The target is a DUF6221 family protein from Streptomyces.

Target sequence: MTDPDRMVVWLREAMDAADRIARRHRHPCGEWEYDHMAGEIRDHCNAGTVAFVGKDDPAGEHMALHDPAAVLRRIAADRKILDDCERAFDWDNWGAASLVQDVIRNLAEGWGWTETRSTPDWPECMCTPFGECGRCWEKRQGAPNAHATKREPR

Starting binder sequence: MSLEKEVKKIFKEAEKEVESNGFEVPFGMRLEVHLKAMDYVKEKFAGVKTEEDLKEPLEGLKAFIRYQFYYYPAESPEQIEKAKKILRR

This is the structural model for those sequences.
């Protein structure tokens, strides 16, 4: 995989993972509000307490702003942006390629993509109590994985 | 005929060939191959003056693009051997 291909795959996986987490907590509606006097995050539809934060704590406003419903709206918009990039490229690949690459990079970076992120061939740790697996060994030594992705910085 | 038009034709023909042989070419791969092809053109087509002088560089570009389209989707040993066989033709 090369940079654009890896970024698109990674980006779709990141959005899918965030989607799953947000949907787990969307019910009854996943629209949160911060009751600054009670120090609580509450779901609009259940009136039940989602979390205790503390009175007049800025963290409460932050958490309520980024509730499951808001996250799902952002994911949906970001998926549309990625789809729009594909349509623009398919319409005029010669004219659109550089702009599309820039948009995808910016979108991926907003989700947390960095050039130093890489995935080993084995996605799971296989260490035993007495033996270090190849994946963990390569990470400890700083060697590239089987896909030959270089880490940054060197 | 413009260089841009010829490159677009090569790109589309290679994409169709790869898909007809059972390989997927998702958007990220198509974008990556295209960006590499644009860099290839900048390097290999510098100084080309006539349409007759374009024949060899265009055949080189065609081979370059075909290689990229088979290289990226071929992951299993079976897919890799299939891709190598097709590219050797």
């Amino acid at each position: 995989m090369t940079d654009p291909d890896r970024m698109v795959v990674w980006l779709r996986e990141a959005m899918d993972a965030a989607d799953r987490i947000a949907r787990r907590h969307r019910h009854p509606c996943g629209e949160w509000e911060y009751d600054h006097m009670a120090g609580e995050i509450r779901d609009h539809c259940n009136a039940g307490t989602v979390a205790f934060v503390g009175k007049d704590d800025p963290a409460g406003e932050h958490m309520a702003l980024h509730d499951p419903a808001a996250v799902l709206r952002r994911i949906a918009a970001d998926r549309k942006i990625l789809d729009d990039c594909e349509r623009a490229f398919d319409w005029d690949n010669w004219g659109a390629a550089s702009l599309v690459q820039d948009v995808i990079r910016n979108l991926a970076e907003g989700w947390g993509w960095t050039e130093t992120r890489s995935t080993p061939d084995w996605p799971e740790c296989m260490c035993t109590p007495f033996g270090e697996c190849g994946r963990c060994w390569e990470k400890r030594q700083g060697a590239p994985n089987a896909h030959a992705t270089k880490r940054e910085p060197r | 005929m413009s260089l841009e038009k010829e490159v677009k034709k090569i790109f589309k023909e290679a994409e169709k060939e790869v898909e007809s042989n059972g390989f997927e070419v998702p958007f990220g791969m198509r974008l990556e191959v295209h960006l590499k092809a644009m860099d290839y053109v900048k390097e290999k087509f510098a100084g080309v003056k006539t349409e007759e002088d374009l024949k060899e560089p265009l055949e080189g570009l065609k081979a370059f693009i075909r290689y990229q389209f088979y290289y990226y989707p071929a992951e299993s040993p079976e897919q890799i051997e299939k891709a190598k066989k097709i590219l050797r033709r």

However plausible they seem, all structures and binding effects described here are predictions, not measurements.

## Candidate 1

The predicted effect of F27V/L31V/E32I/K36P is a large drop in target engagement. In the parent sequence (the best design so far), binder F27 and L31 on helix 2 cover a mostly hydrophobic target patch around F89 and V100. The candidate has no reliable pose. Valines may underfill the patch and proline may distort the helix, but these effects cannot be separated.

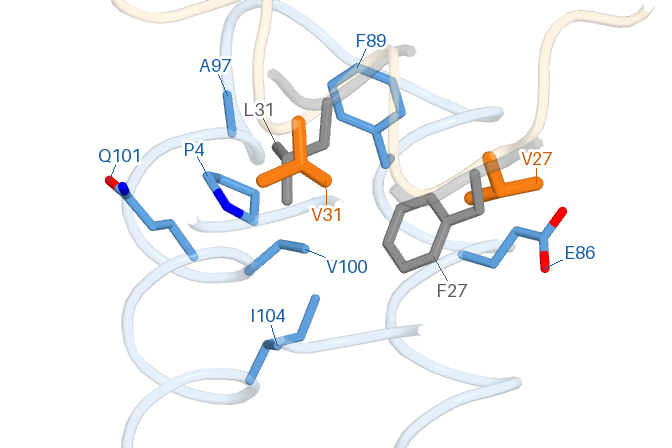
L31V and F27V laid onto the parent pose near target F89 and V100, with old side chains gray, new ones orange and target residues blue. These views use one predicted model apiece and draw its polar contacts as dashes; the text goes by what most predictions agree on, which may be fewer bonds.

## Candidate 2

The binder bearing E75F is predicted to stick to the target less well than the parent. Binder E75 lies in a loop and makes no lasting target contact, yet the candidate cannot be placed with confidence. The contacts do not explain this.

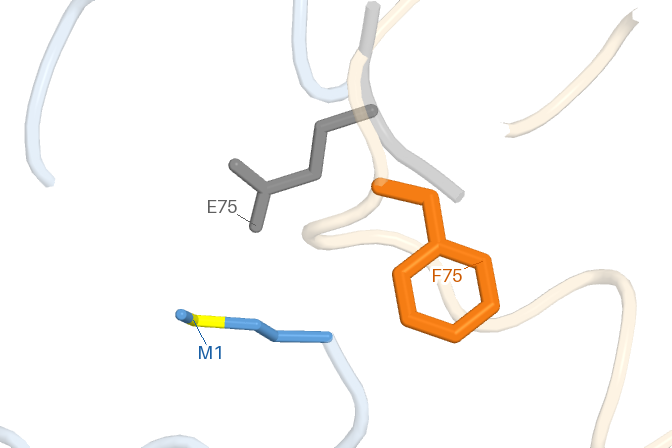
E75F laid onto the parent pose, with target M1.

## Candidate 3

With K8R/G28A/R30K/K36L, predicted recognition deteriorates sharply. In the parent, binder K8 on helix 1 forms a salt bridge with target D92, and R30 pairs with target E86 and D90. Both mutations keep the charge, but no dependable pose emerges. Binder G28 grazes target P4, D5 and V8, so even an added methyl group might crowd that spot.

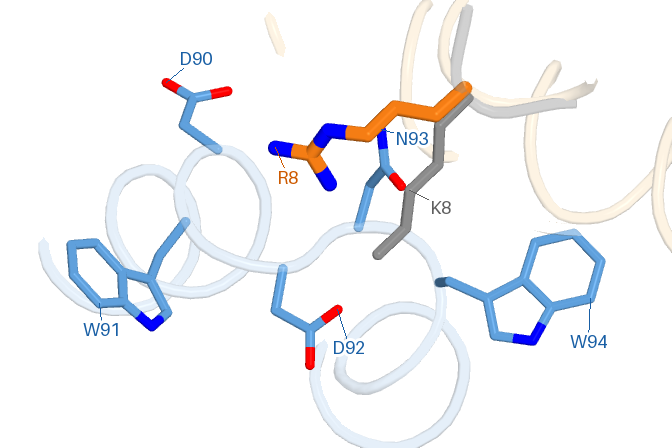
K8R laid onto the parent pose near target D92 and W94.

## Candidate 4

Modelled engagement falls steeply with K8R/F27Y/L31F/E32M, and the pose is again uncertain. Tyrosine adds a hydroxyl at binder position 27, while phenylalanine adds bulk where L31 fits among target P4, F89, A97 and V100. Together with candidate 1, this suggests a patch sensitive to shape, though neither position is tested alone.

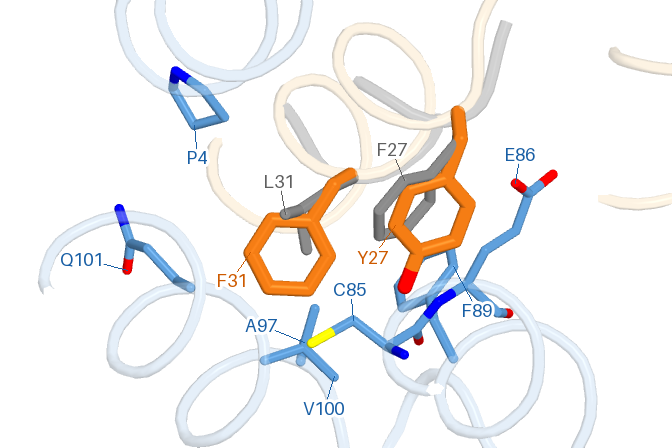
L31F and F27Y laid onto the parent pose near target F89, A97 and V100.

## Candidate 5

The F11P/M29L/R30E/E32S binder is expected to stick about as well as the parent, which is retained. Binder position 30 gives up its salt bridges, but the glutamate lies against target F89 and W91 and hydrogen-bonds to W91. Binder P11 also meets W91, L29 stays against target D5, and S32 hydrogen-bonds to target D3. The new contacts may offset the lost ones.

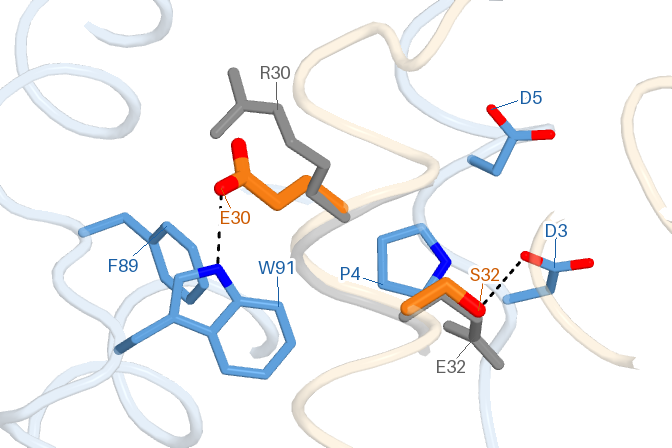
E32S and R30E with target D3, F89 and W91, the old binder laid onto the new pose.

## Candidate 6

Should E15V/H34E/A63E/Y72G be introduced, recognition is predicted to weaken. Of these binder residues, only H34 has steady target contacts, resting against F89, N93 and W94 and hydrogen-bonding to the N93 backbone. The candidate lacks a trustworthy pose. Glutamate may be a poor match for this aromatic site with acidic neighbours.

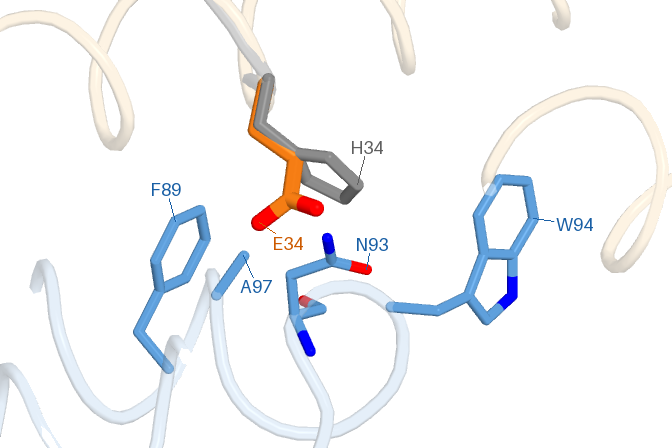
H34E laid onto the parent pose near target F89, N93 and W94.

## Candidate 7

The computed effect of H34F/D39K/Y67W/Y72A is improved engagement, and this becomes the parent sequence. Binder F34 trades histidine's hydrogen bond for nonpolar packing against target F89, W91, W94 and A97.

Two previously unengaged positions reach a second target surface. Binder K39 lies against target W137 and hydrogen-bonds to Q141, while W67 on helix 3 covers target P123, M126, G134 and R135. Binder A72 makes no steady contact, and R30 loses its salt bridges. The broader interface plausibly explains the gain, but no single mutation can take the credit.

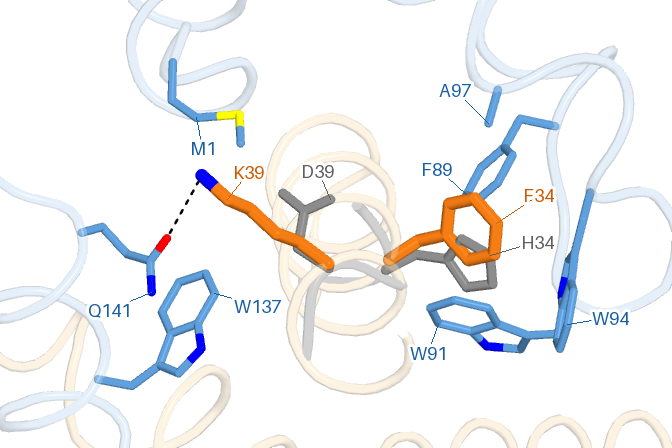
H34F and D39K with target F89, W94, W137 and Q141, the old binder laid onto the new pose.

## Candidate 8

A binder carrying E43D/W67L/Y71H/L87F is predicted to hold the target less well. Binder D43 keeps the hydrogen bond to target W137 and the salt bridge to R140, and F87 stays on target M126. Binder H71 meets target W122 where tyrosine met P123. The smaller L67 touches only target M126 and C133, so losing tryptophan's broad face may be the cost.

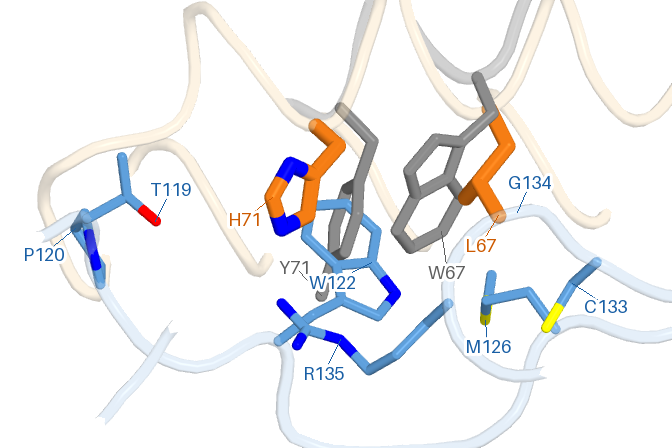
W67L and Y71H near target W122, M126, G134 and R135.

## Candidate 9

With E43W/E59R/F64W/Y71W, predicted recognition is essentially unchanged, and the parent stays. The pose shifts: binder W43 exchanges polar bonds with target W137 and R140 for packing on R135, and W64 moves from target G134 and W137 to M126. Binder positions 59 and 71 lose their contacts. The larger side chains seem to rearrange the interface without improving it.

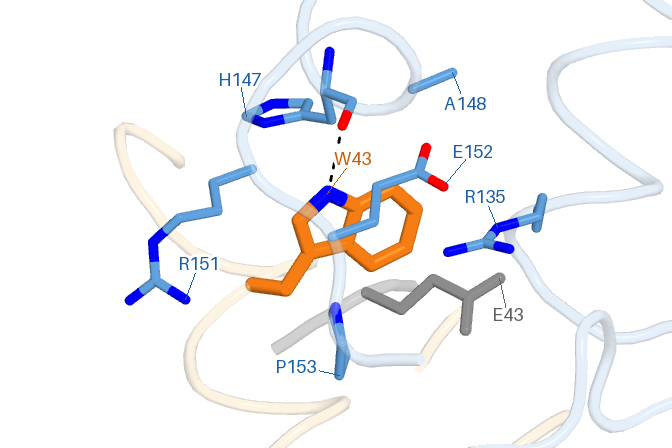
E43W near target R135, the old binder laid onto the new pose.

## Candidate 10

R30K improves modelled engagement and is carried forward. The parent's R30 rests on target W91, whereas lysine only brushes F89. Elsewhere, binder L31 gains target V100, F34 gains N93, and Y40 hydrogen-bonds to the target E132 backbone, while binder F11 and K12 leave W91. The benefit may come from this resettling, since lysine itself contributes little contact.

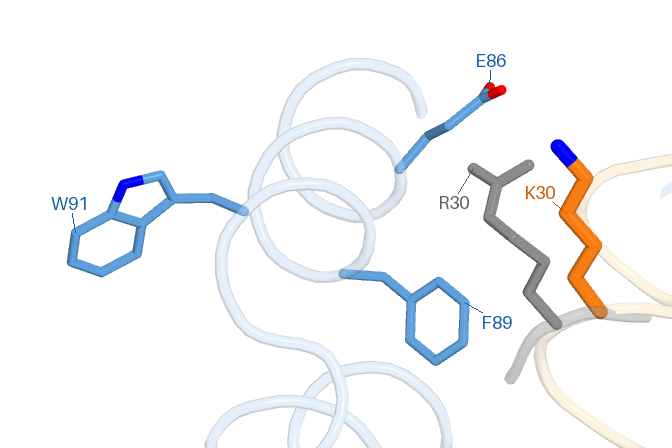
R30K near target E86, F89 and W91.

## Candidate 11

The K84M binder is expected to stick far less well than the parent. On helix 4, binder K84 lies against target W122 and P123, while methionine contacts P123 and M126. Binder W67 also loses W122. Removing a positive charge near target E124 and loosening the hold on W122 may both matter.

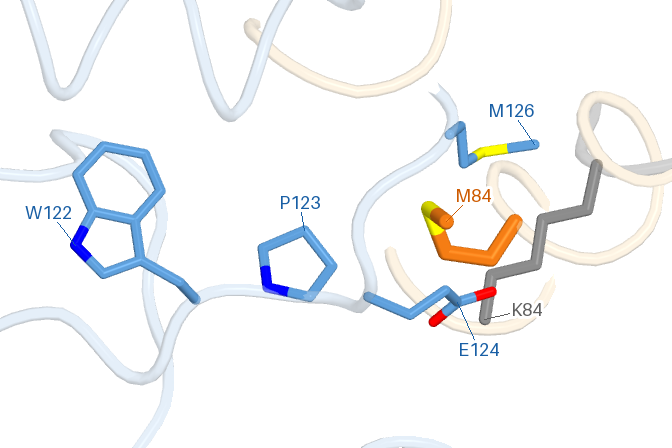
K84M beside target W122, P123, E124 and M126.

## Candidate 12

If E32W/L35H/A83F/L87V is introduced, predicted recognition declines. Binder W32 spreads over target T2, D3 and P4. Binder H35 hydrogen-bonds to target Q101 but lacks leucine's contact with A97, and L31 loses target A97 and V100. On helix 4, F83 finds no steady partner and V87 scarcely reaches target M126. The gains at the edge apparently do not repay the lost hydrophobic packing.

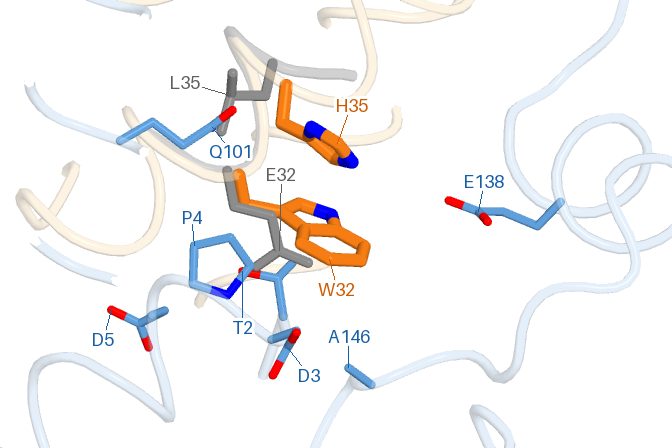
E32W and L35H near target T2, D3, P4 and Q101.

## Candidate 13

The predicted effect of E4N/K39D/K44N/W67Y is a large loss of engagement, with no reliable pose. In the parent, binder E4 touches target W94, K39 meets W137 and Q141, K44 pairs with E132, and W67 covers W122, G134 and R135. The last three all hold the second surface, so changing them together may undermine it.

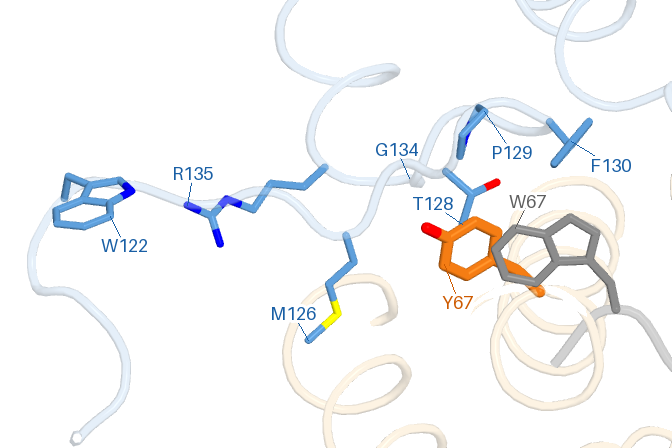
W67Y laid onto the parent pose near target W122, G134 and R135.

## Candidate 14

The binder bearing Y71R is predicted to stick much less well. Binder Y71 on helix 3 packs against target P120 and W122 and hydrogen-bonds to the P120 backbone. Arginine keeps W122 and forms a salt bridge with target E138, but gives up P120, and binder Y40 loses its bond to the target E132 backbone. In this setting, the new ion pair seems a poor exchange.

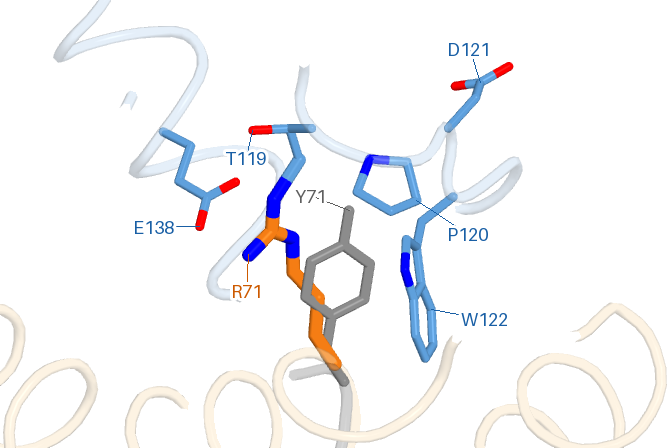
Y71R near target P120, W122 and E138.

## Candidate 15

With K30R/K39D/F64Y/W67Y, computed recognition deteriorates greatly and the pose shifts. Binder R30 returns to target W91, Y64 adds a hydrogen bond to target E138, and Y67 remains well packed. Binder D39, however, hardly reaches target W137 and makes no bond to Q141. Candidate 13 shares K39D/W67Y, which casts suspicion on that pair. A short acidic side chain may be ill suited to a surface bearing target E132 and E138.

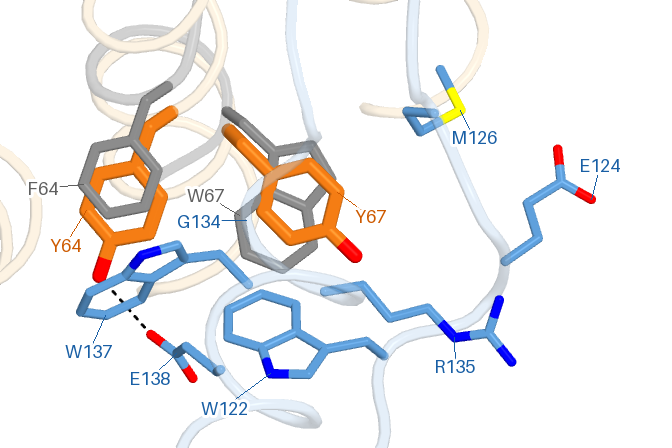
W67Y and F64Y near target W122, G134, W137 and E138.

## Candidate 16

Modelled engagement with E4N/F27L/F34Q/K44N is comparable to that of the parent, which is kept. Binder N4 loses target W94 and N44 loses the salt bridge to E132, while L27 still covers target E86 and F89. Binder Q34 packs against target F89, W91 and W94 and hydrogen-bonds to the D90 and W91 backbones. This site can evidently accept a neutral polar side chain that finds partners.

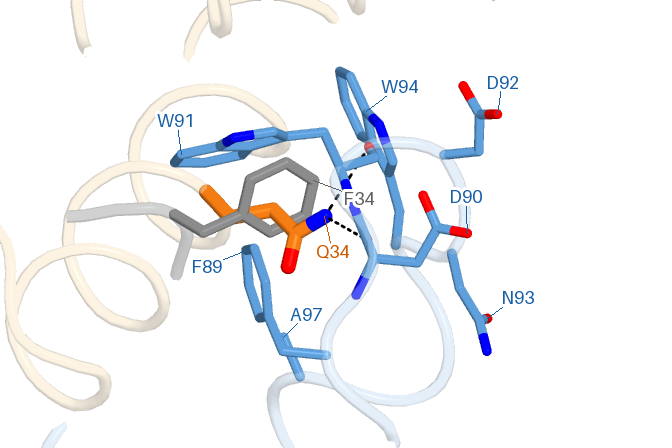
F34Q among target F89, D90, W91 and W94.

## Candidate 17

The E15V/K30R/E59K/Y71R binder is expected to stick better and becomes the parent sequence. Binder R30 now forms salt bridges with target E86 and D90, while F27 regains target C85 and V100. Binder R71 leaves target P120 and W122 to pair with E124. Binder K59 lies on target F130 as glutamate did, and V15 has no steady contact.

Y71R alone was predicted to be very harmful, and K30R reverses an earlier gain. Both arginines have different partners here, so their value appears to depend on the surrounding sequence and pose.

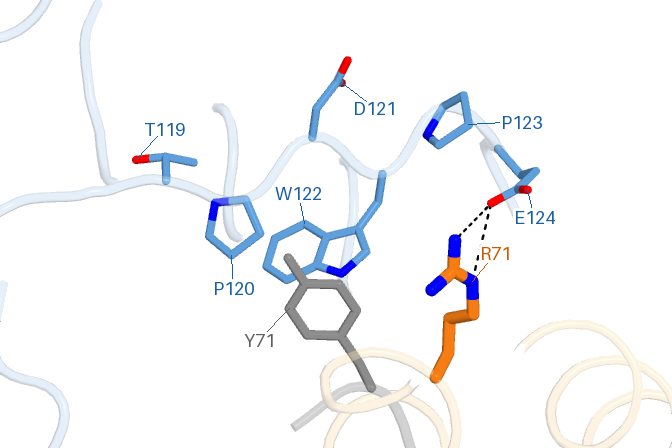
Y71R near target P120, W122 and E124.

## Candidate 18

Should E56I be made, recognition is predicted to worsen greatly. Binder position 56 on helix 3 packs against target F130 with either side chain. Farther away, binder R30 loses its salt bridge to target D90 and F11 moves from target F89 to W91. The local contact does not explain so large a loss.

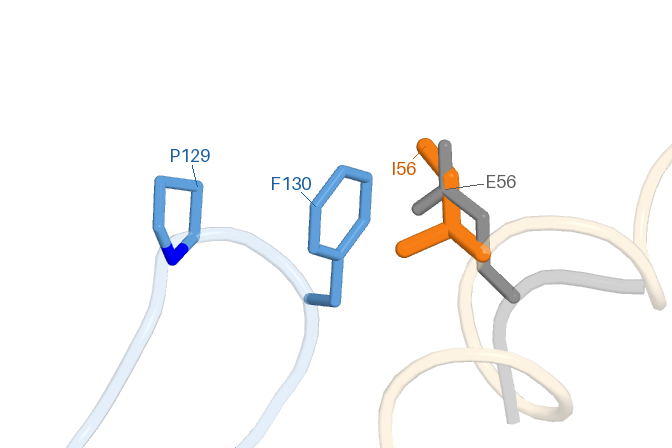
E56I beside target P129 and F130.

## The resulting design

Candidate 17 is the best overall, with a confidently modelled interface and far better predicted binding than the start. Its net mutations are E15V/H34F/D39K/E59K/Y67W/Y71R/Y72A.

Final sequence: MSLEKEVKKIFKEAVKEVESNGFEVPFGMRLEVFLKAMKYVKEKFAGVKTEEDLKEPLKGLKAFIRWQFYRAPAESPEQIEKAKKILRR

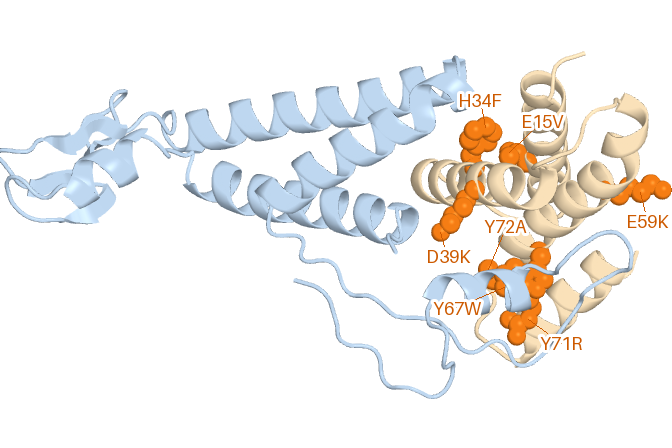
The final complex, with the target pale blue, the binder pale orange and side chains that differ from the start as orange spheres.

## What the predictions favor

The predictions favor a binder that spans two target surfaces. On the first, around target F89, W94, A97 and V100, binder F27, L31, F34 and L35 supply fitted hydrophobic side chains. Leucine at 27 and glutamine at 34 are tolerated in one combination. At the rim, binder K8 pairs with target D92, and R30 with E86 and D90, although position 30 accepts other residues depending on the pose.

The second surface runs from target W122 to Q141. It favors a broad aromatic at binder position 67, with F64 nearby, and a long basic side chain at 39. Binder E43 pairs with target R140, while K36, K44, R71 and K84 meet the target's glutamates. Most of these preferences are inferred from grouped mutations.

The predictions argue against resizing binder positions 27 and 31 together, placing an acid at 34, and combining K39D with W67Y. They also disfavor the hydrophobic swaps E56I, E75F and K84M, and Y71R without its accompanying mutations. A new salt bridge or a greasier side chain is best judged by what happens across the whole interface.